# Fitting an antibody to a greasy patch with an acidic edge

How does an antibody cover a surface that is oily in one place and charged right beside it? This site on a Roadblock/LAMTOR2 domain-containing protein from Sorangium mixes helical leucines and alanines with acidic side chains and loop backbone. Burying hydrocarbon is generally favorable, but polar groups need new partners when they lose their water.

Target: MKPQQAPTDVPRDAVGRCLEEAAQGSGVRAVALAGEQGTLLGGAGGEEDLALLAALGAGCADRIAGYAELDELVDVVSGGDDFYATRLTVCDRTFYLASIGARIPRQHKVAAELGKILAPVLSA

Starting antibody Fv: VH: QVQLVQSGAEVKKPGASVKVSCKASGYTYHHQFINWMRQAPGQGLEWMGWIWLAIGFTYYADKFQGRVTFTLDTSISTAYMELSRLRSDDTAVYYCARASDDPDVLNAFGIWGQGTLVTVSS VL: DVVMTQSPLSLPVTLGQPASISCRSSQSLLNKYGNNNLHWYLQKPGQSPQLLIYEASNRFSGVPDRFSGSGSGTDFTLKISRVEAEDVGVYYCMQNLRGRATFGQGTKLEIK

In silico complex, binder last:
């Protein structure tokens, strides 16, 4: 496996804390934010491969659900638990949010918080 | 329209390795997969595995596990298949393939490379 | 592993007559989206395979309407209503449930 290189100027710790906080009490085991190309921008979760989760978020959220190969990858990352992916718009740019166990609640609020974190990097 | 263009025919001795390239000549979506197949002379198609263009994650058919490696060079839109410890029964035409750009046709291989003949002889 | 069995393996046909090819899988190919992960390809002499039918019954772009696919679960059929000279070649069914592809043995269609 050849992992993708994450952008070095994204505040990944802040993104991870935002997502961890949003996941509290929701049943989410792991969560990742992906850029438009599937690059991991931040995440939270114990033992899960967050880079794979982010790439799956990008691969599954838009109208490309149904690739048979993705079923295998979802099993690898989720261990058979439920997998969720959705498209987020933050600062007029496309991101993807992926989670295992449960869907992240209150995604409009999450997008707003991510906007505060990402705006300095996106507008530089 | 995307085309997959493969490297030219190769002649190898037993024990050697071969590396076949598969270059996309149009736009390729990061979420897509390149699947590899081979076809021995007079025989049917045999699937070898795939590589995910998003992150280079690979999956190999059991028969080839330990002898085949798939890689990517995203800077030139090229996937590679390398088969090691070649035997005479590895003589085959090797194909790369992917889904078409039609979002309704995600699981079938709508775009195929032209094939690369690899001949293994002493 | 999913085993794909095609019949017949050799299919001589008179021009203008119908042809039918069977493909059976060792397990159901119905996926979680309600679609059959079963596809048909034609490999004409000297060429790469080309997609004919995807998900059991859908014609791929540019494929003539004399080709049709049917079946679900474990039993699938490709039909050609009137065979033409350009239809000569080897037909393969392929399953790829969970992204692990298996081809049938192939059916060689010839004009007699």
């Amino acid at each position: 496996m050849k992992p993708q290189q994450a952008p070095t100027d994204v505040p990944r710790d802040a993104v991870g804390r935002c997502l961890e906080e949003a996941a509290q009490g929701s049943g989410v085991r792991a969560v990742a934010l992906a850029g438009e190309q599937g690059t991991l921008l931040g995440g939270a979760g114990g033992e899960e491969d967050l880079a794979l989760l982010a790439a799956l978020g990008a691969g599954c959220a838009d109208r490309i659900a149904g690739y048979a190969e993705l079923d295998e990858l979802v099993d690898v990352v989720s261990g058979g638990d439920d997998f969720y992916a959705t498209r987020l718009t933050v600062c007029d740019r496309t991101f993807y949010l992926a989670s295992i166990g449960a869907r992240i609640p209150r995604q409009h609020k999450v997008a707003a918080e991510l906007g505060k974190i990402l705006a300095p990097v996106l507008s530089a | 329209q995307v085309q997959l263009v493969q490297s030219g025919a190769e002649v190898k001795k037993p024990g050697a390795s071969v590396k076949v390239s598969c270059k996309a000549s149009g736009y390729t979506y990061h979420h897509q997969f390149i699947n590899w197949m081979r076809q021995a002379p007079g025989q049917g198609l045999e699937w070898m595995g795939w590589i995910w263009l998003a992150i280079g994650f690979t999956y190999y058919a059991d028969k080839f596990q330990g002898r085949v490696t798939f890689t990517l060079d995203t800077s030139i839109s090229t996937a590679y298949m390398e088969l090691s410890r070649l035997r005479s029964d590895d003589t085959a035409v090797y194909y790369c393939a992917r889904a078409s750009d039609d979002p309704d046709v995600l699981n079938a291989f709508g775009i195929w490379g032209q094939g690369t003949l690899v001949t293994v002889s002493s | 592993d999913v085993v794909m069995t095609q019949s017949p393996l050799s299919l001589p046909v008179t021009l203008g007559q119908p042809a039918s090819i069977s493909c059976r899988s060792s397990q159901s190919l119905l996926n979680k989206y309600g679609n059959n992960n079963l596809h048909w390809y034609l490999q004409k002499p000297g060429q790469s395979p080309q997609l004919l039918i995807y998900e059991a019954s859908n014609r791929f772009s540019g494929v003539p309407d004399r080709f049709s696919g049917s079946g679900s679960g474990t039993d699938f059929t490709l039909k050609i209503s009137r065979v033409e000279a350009e239809d000569v070649g080897v037909y393969y069914c392929m399953q790829n449930l969970r992204g692990r592809a298996t081809f049938g043995q192939g059916t060689k269609l010839e004009i007699k």

HC and LC mark the antibody's heavy and light chains, each numbered sequentially rather than by an antibody scheme. All structures and outcomes here come from computation, with nothing measured at the bench.

## The acidic edge and the CDR3 loops

What happens when HC Y59V is paired with LC G99P?

Result: The modelled interaction gets much weaker than in the starting design. There, HC Tyr59 rests against target Glu72, and LC Gly99 shares a backbone hydrogen bond with target Ala68. Proline restricts the backbone and lacks an amide hydrogen, so it may suit this loop poorly, but the variant yields no reliable structure to check.

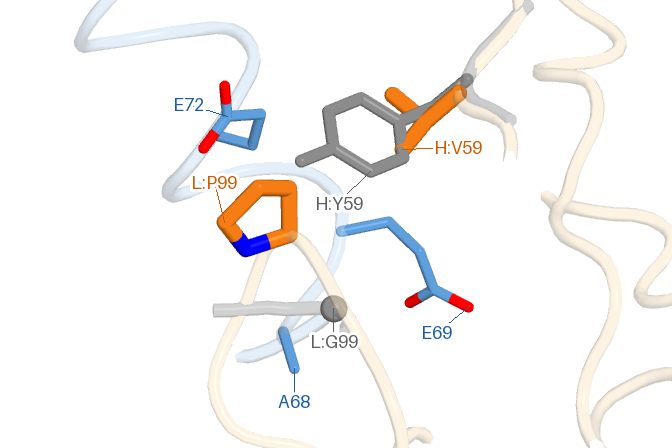
LC G99P and HC Y59V overlaid on the earlier pose near target Ala68, Glu69 and Glu72, with old side chains gray, new ones orange and target residues blue. Dashes in these pictures mark polar contacts in a single prediction; a bond that most other predictions lack is treated as absent in the text.

How does LC Y33F fare alongside LC R100N?

Result: The variant underperforms in silico. LC Tyr33 only grazes target Gly66 and Asp71, whereas LC Arg100 forms a salt bridge with target Glu72. Neutral asparagine cannot replace that charge, a plausible cost, though the new pose is uncertain and either change could contribute.

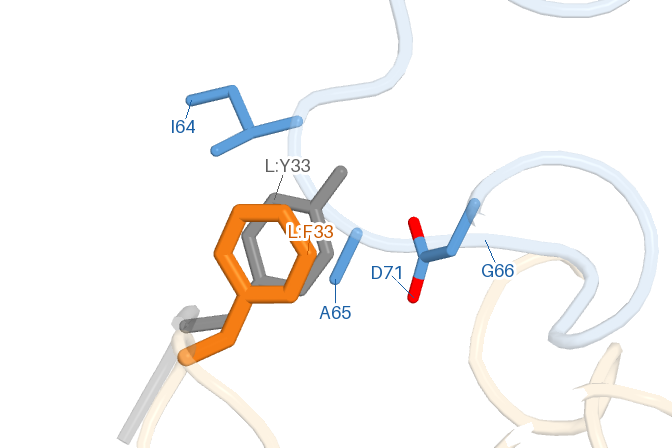
LC Y33F beside target Gly66 and Asp71.

What does HC A99F do on its own?

Result: It makes the modelled interaction much weaker. HC Ala99, at the base of CDR-H3, just reaches target Tyr67. No dependable pose emerges with phenylalanine, whose ring may crowd that tyrosine or the antibody's own loops.

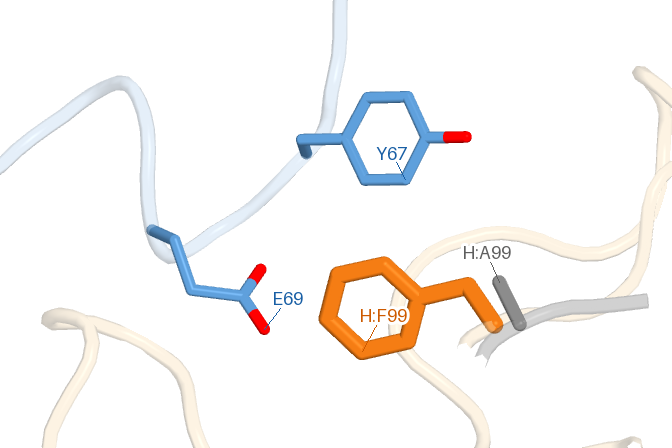
HC A99F placed on the earlier pose, near target Tyr67 and Glu69.

What about HC F57Y with HC L106P?

Result: This pair outperforms the start in silico and is carried forward. HC Tyr57 lies against target Leu52 and Leu73, as phenylalanine does. HC Pro106 keeps leucine's contacts with target Gly66 and Tyr67 but gives up Ile64. These contacts do not explain the gain, although proline might help hold CDR-H3 in a suitable shape.

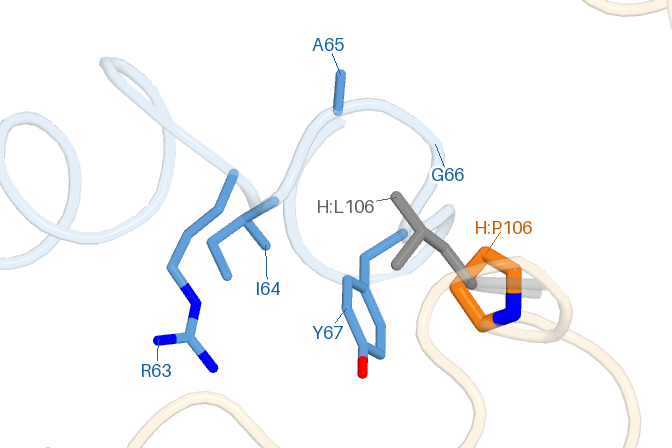
HC L106P beside target Ile64, Gly66 and Tyr67.

How does the design respond to HC Y57R and LC G99K?

Result: It heavily underperforms the best design so far in silico. The changes put positive charges where HC Tyr57 covers target Leu52 and Leu73, and where LC Gly99 now skims target Ala68 and Glu69. Arginine may suit the leucines poorly, and lysine may lack room, but the variant cannot be placed with confidence.

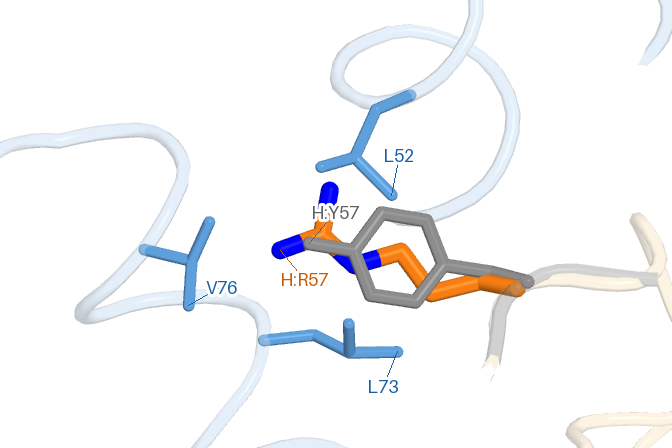
HC Y57R overlaid on the earlier pose, facing target Leu52, Leu73 and Val76.

And LC N96V combined with LC G99R?

Result: The modelled interaction is much weaker. LC position 96 trades a glancing contact with target Ala68 for one with Glu72. LC Arg99 does more than glycine: it hydrogen bonds to the backbone of target Glu69, bonds through its own backbone to Glu72, and meets Leu73. These contacts belong to a different pose, however, which suggests that the original arrangement cannot accommodate the pair.

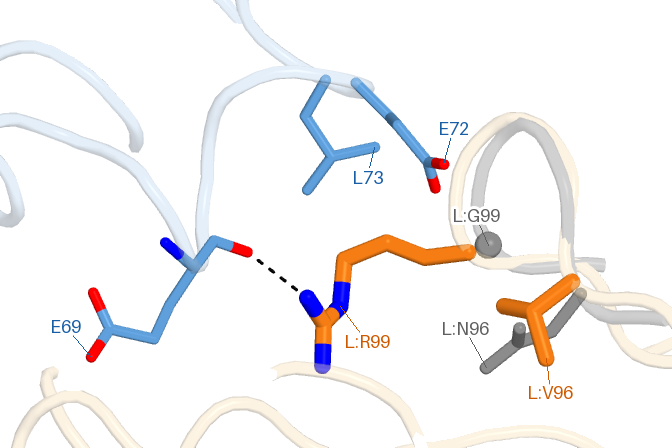
LC G99R and LC N96V near target Glu69, Glu72 and Leu73, with the old binder laid onto the new pose.

## The CDR1 loops and their surroundings

What follows from HC H31W?

Result: The modelled interaction gets stronger, and the change is kept. Histidine sits against target Ile64 and Tyr67, while tryptophan keeps Ile64 and reaches Gln37, Ala58 and Gly59. Those last small residues probably leave a shallow surface that a broad ring covers well. Elsewhere, HC His30 gains a hydrogen bond to the backbone of target Gln37 and HC Trp50 meets target Glu72, while LC Tyr33 loses a hydrogen bond to target Asp71.

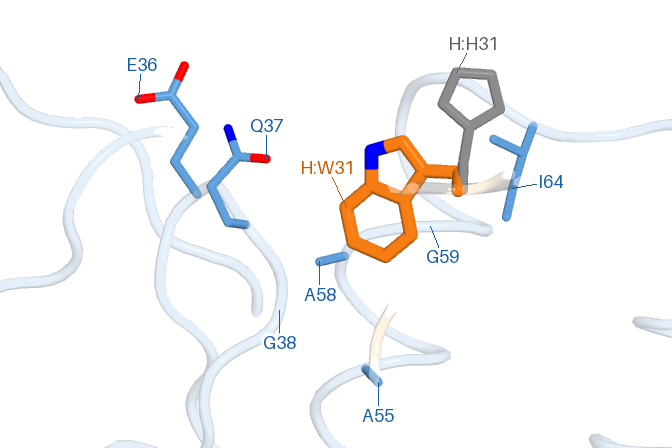
HC H31W among target Gln37, Ala58, Gly59 and Ile64.

Where do HC W50H and LC K32R take the design?

Result: Together they underperform in silico. HC Trp50 spans target Glu69, Glu72 and Leu73, but the smaller histidine retains only Glu69. LC Arg32 still touches target Asp71, lysine's salt bridge partner, but pairs with Asp75 instead. The pose shifts: LC Tyr33 engages target Ala65 and Asp71, HC His30 loses its bond to the target Gln37 backbone, and HC Trp31 leaves target Gln37 and Ala58. The light chain's gains apparently fail to offset the heavy chain's losses.

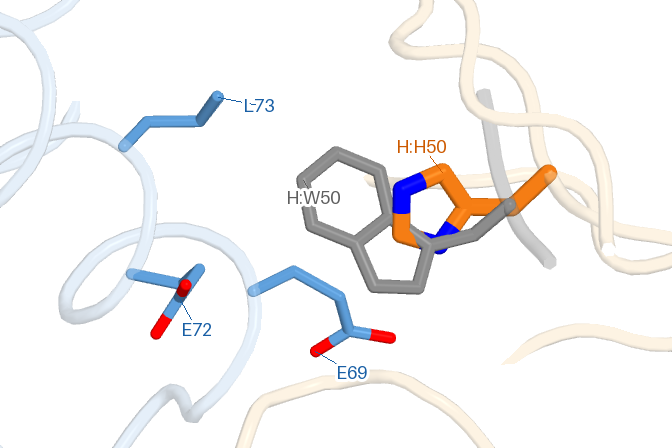
HC W50H against target Glu69, Glu72 and Leu73.

What happens with HC W31F plus HC Q32S?

Result: The variant outperforms in silico and becomes the best design so far. HC Phe31 still covers target Gln37, Ala58 and Gly59, though no longer Ile64. HC Ser32 stays against target Tyr67 without glutamine's hydrogen bond, and HC Tyr29 now joins it there. Smaller side chains may let the loop settle better, but neither change can be credited alone.

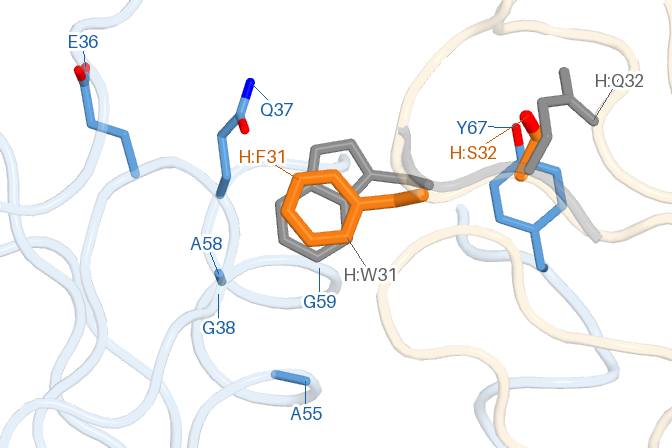
HC W31F and HC Q32S near target Gln37, Ala58, Gly59 and Tyr67.

How do LC Y33F and LC G99T compare?

Result: They leave the modelled interaction much weaker. Beforehand, LC Tyr33 only brushes target Asp71, as LC Gly99 does target Ala68 and Glu69. Afterward, there is no trustworthy pose. Proline, lysine, arginine and threonine at LC 99 all accompany large losses, suggesting a need for glycine's size or flexibility, although each comes with a second change.

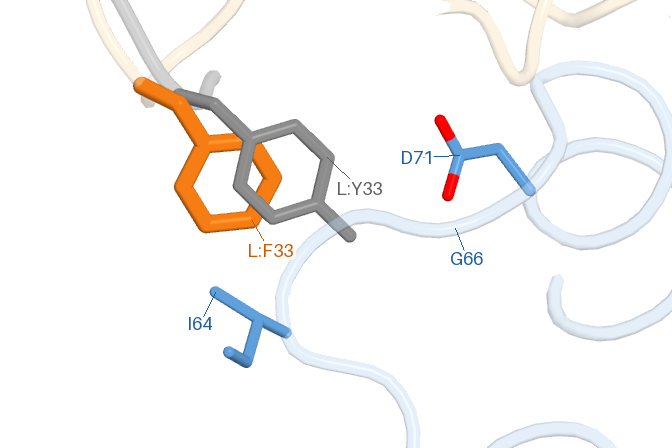
LC Y33F set onto the earlier pose, near target Ile64, Gly66 and Asp71.

What is the effect of HC F31N alone?

Result: It underperforms by a wide margin in silico. Phenylalanine's packing against target Gln37, Ala58 and Gly59 gives way to faint contact with Ala58, Gly59 and Tyr67. HC His30 also loses its bond to the target Gln37 backbone, and HC Trp50 leaves target Glu72. A small polar amide seems unable to cover this surface as a hydrophobic ring does.

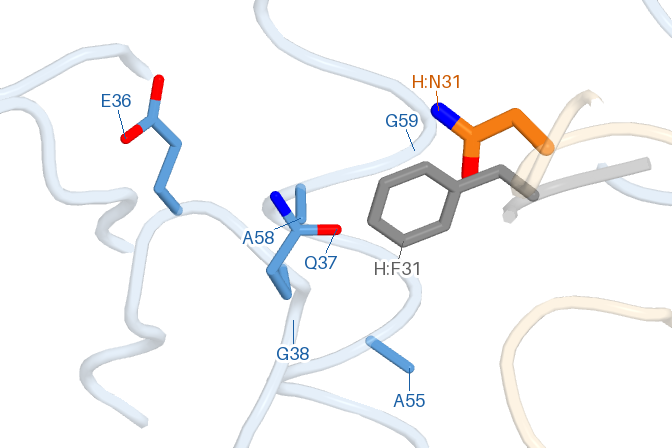
HC F31N beside target Gln37, Ala58 and Gly59.

## The leucine patch and its borders

What comes of HC S32Y with HC W52Y?

Result: The modelled interaction weakens sharply. HC Trp52 lies across target Ala55, Leu56, Leu70 and Leu73. Tyrosine adds a hydrogen bond to the Ala55 backbone but gives up Leu56 and Leu73, probably a poor trade on so oily a surface. HC Tyr32 touches target Tyr67 as serine does, but HC Tyr29 loses its contact there, so both changes may matter.

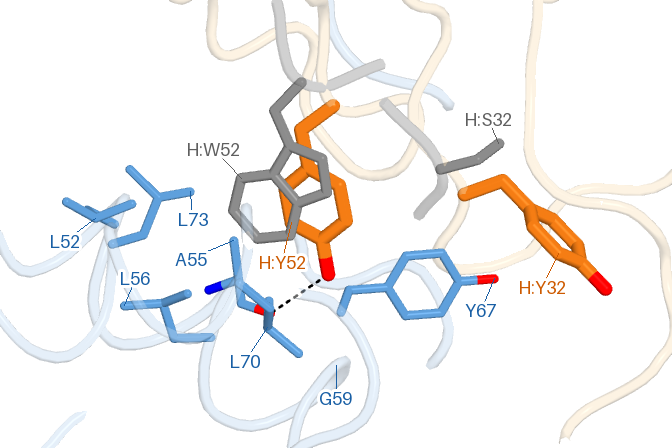
HC W52Y and HC S32Y with target Ala55, Leu56, Tyr67, Leu70 and Leu73.

How about HC W52S with LC N37V?

Result: In silico, the pair underperforms severely. Serine keeps none of tryptophan's steady contacts with the leucine patch, and LC Val37 loses asparagine's light touch on target Ala68. Packing also disappears between HC Phe31 and target Gln37, and between HC Asn107 and target Ala68. Uncovering the leucines is the likelier cause, though it is not isolated.

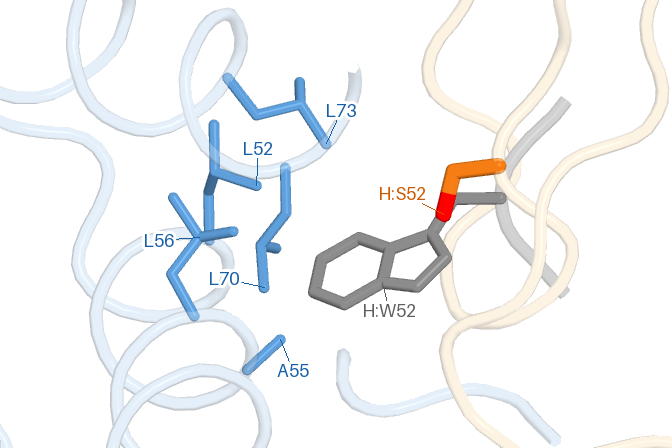
HC W52S facing target Ala55, Leu56, Leu70 and Leu73.

What does HC Y59T do?

Result: The modelled interaction is essentially unchanged, and tyrosine stays. Threonine gives up the ring's contact with target Glu72 and makes no lasting replacement, so that contact appears dispensable. This hints that LC G99P is the more damaging partner in the earlier variant with HC Y59V.

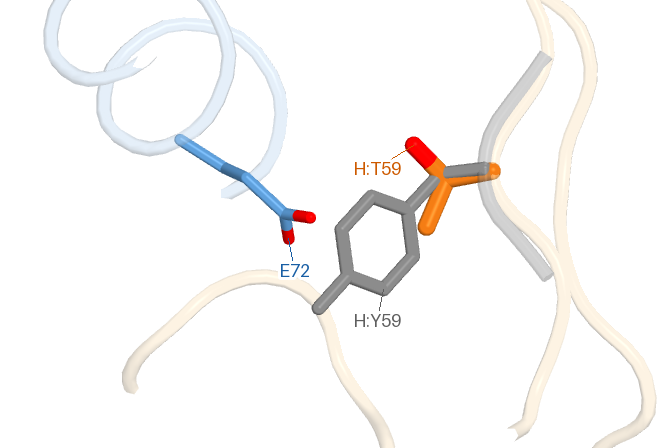
HC Y59T next to target Glu72.

What happens when HC F33N joins HC N107V?

Result: The modelled interaction becomes much weaker. HC Phe33 touches target Tyr67, Glu69, Leu70 and Leu73, whereas asparagine reaches only Glu69. HC Val107 still meets target Ala68, but its nonpolar side chain cannot make asparagine's hydrogen bond to that backbone, and it loses Tyr67. The salt bridge from LC Lys32 to target Asp71 also goes. Lost packing and lost polar pairing probably both contribute.

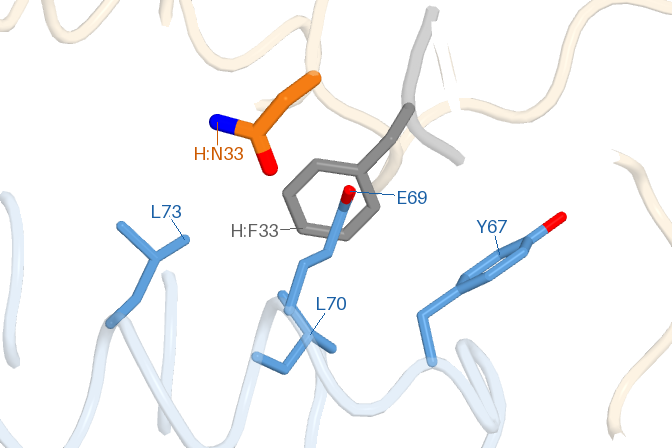
HC F33N among target Tyr67, Glu69, Leu70 and Leu73.

## The whole interface

The best design overall carries HC H31F, Q32S, F57Y and L106P, with the light chain unchanged. It far outperforms the start in silico, and its interface is predicted with confidence.

Final design: VH: QVQLVQSGAEVKKPGASVKVSCKASGYTYHFSFINWMRQAPGQGLEWMGWIWLAIGYTYYADKFQGRVTFTLDTSISTAYMELSRLRSDDTAVYYCARASDDPDVPNAFGIWGQGTLVTVSS VL: DVVMTQSPLSLPVTLGQPASISCRSSQSLLNKYGNNNLHWYLQKPGQSPQLLIYEASNRFSGVPDRFSGSGSGTDFTLKISRVEAEDVGVYYCMQNLRGRATFGQGTKLEIK

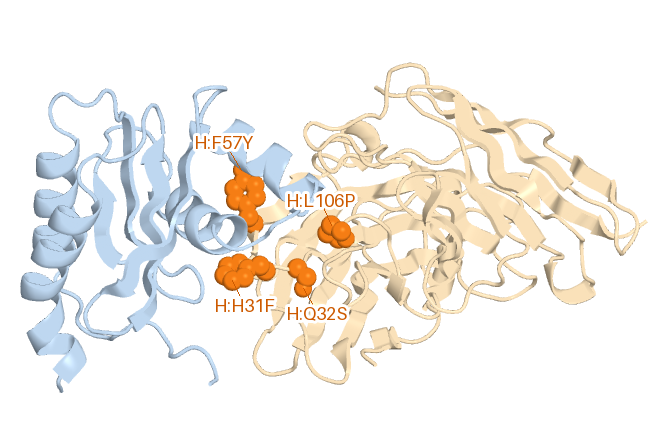
The final complex, with the target pale blue, the binder pale orange and side chains that differ from the start as orange spheres.

The predictions favor aromatic cover for the target's leucine patch and its borders, supplied by HC Phe33, Trp50, Trp52 and Tyr57, though the evidence comes from paired changes. The clearest single preference is for a hydrophobic ring at HC 31, over target Gln37, Ala58 and Gly59. Around target Tyr67, they favor compact residues (HC Ser32, Ala99 and Pro106), with the amides of HC Asn107 and Asn35 bonding to the target's Ala68 backbone and Glu69, respectively.

Along the acidic edge, the favored design pairs LC Lys32, Arg98 and Arg100 with the target's cluster of Asp71, Glu72 and Asp75, while HC 59 tolerates threonine in place of its ring. The predictions argue against shrinking the central aromatics, adding bulk at HC 99, or replacing LC Gly99, even with a positive residue that seems to match the nearby acids.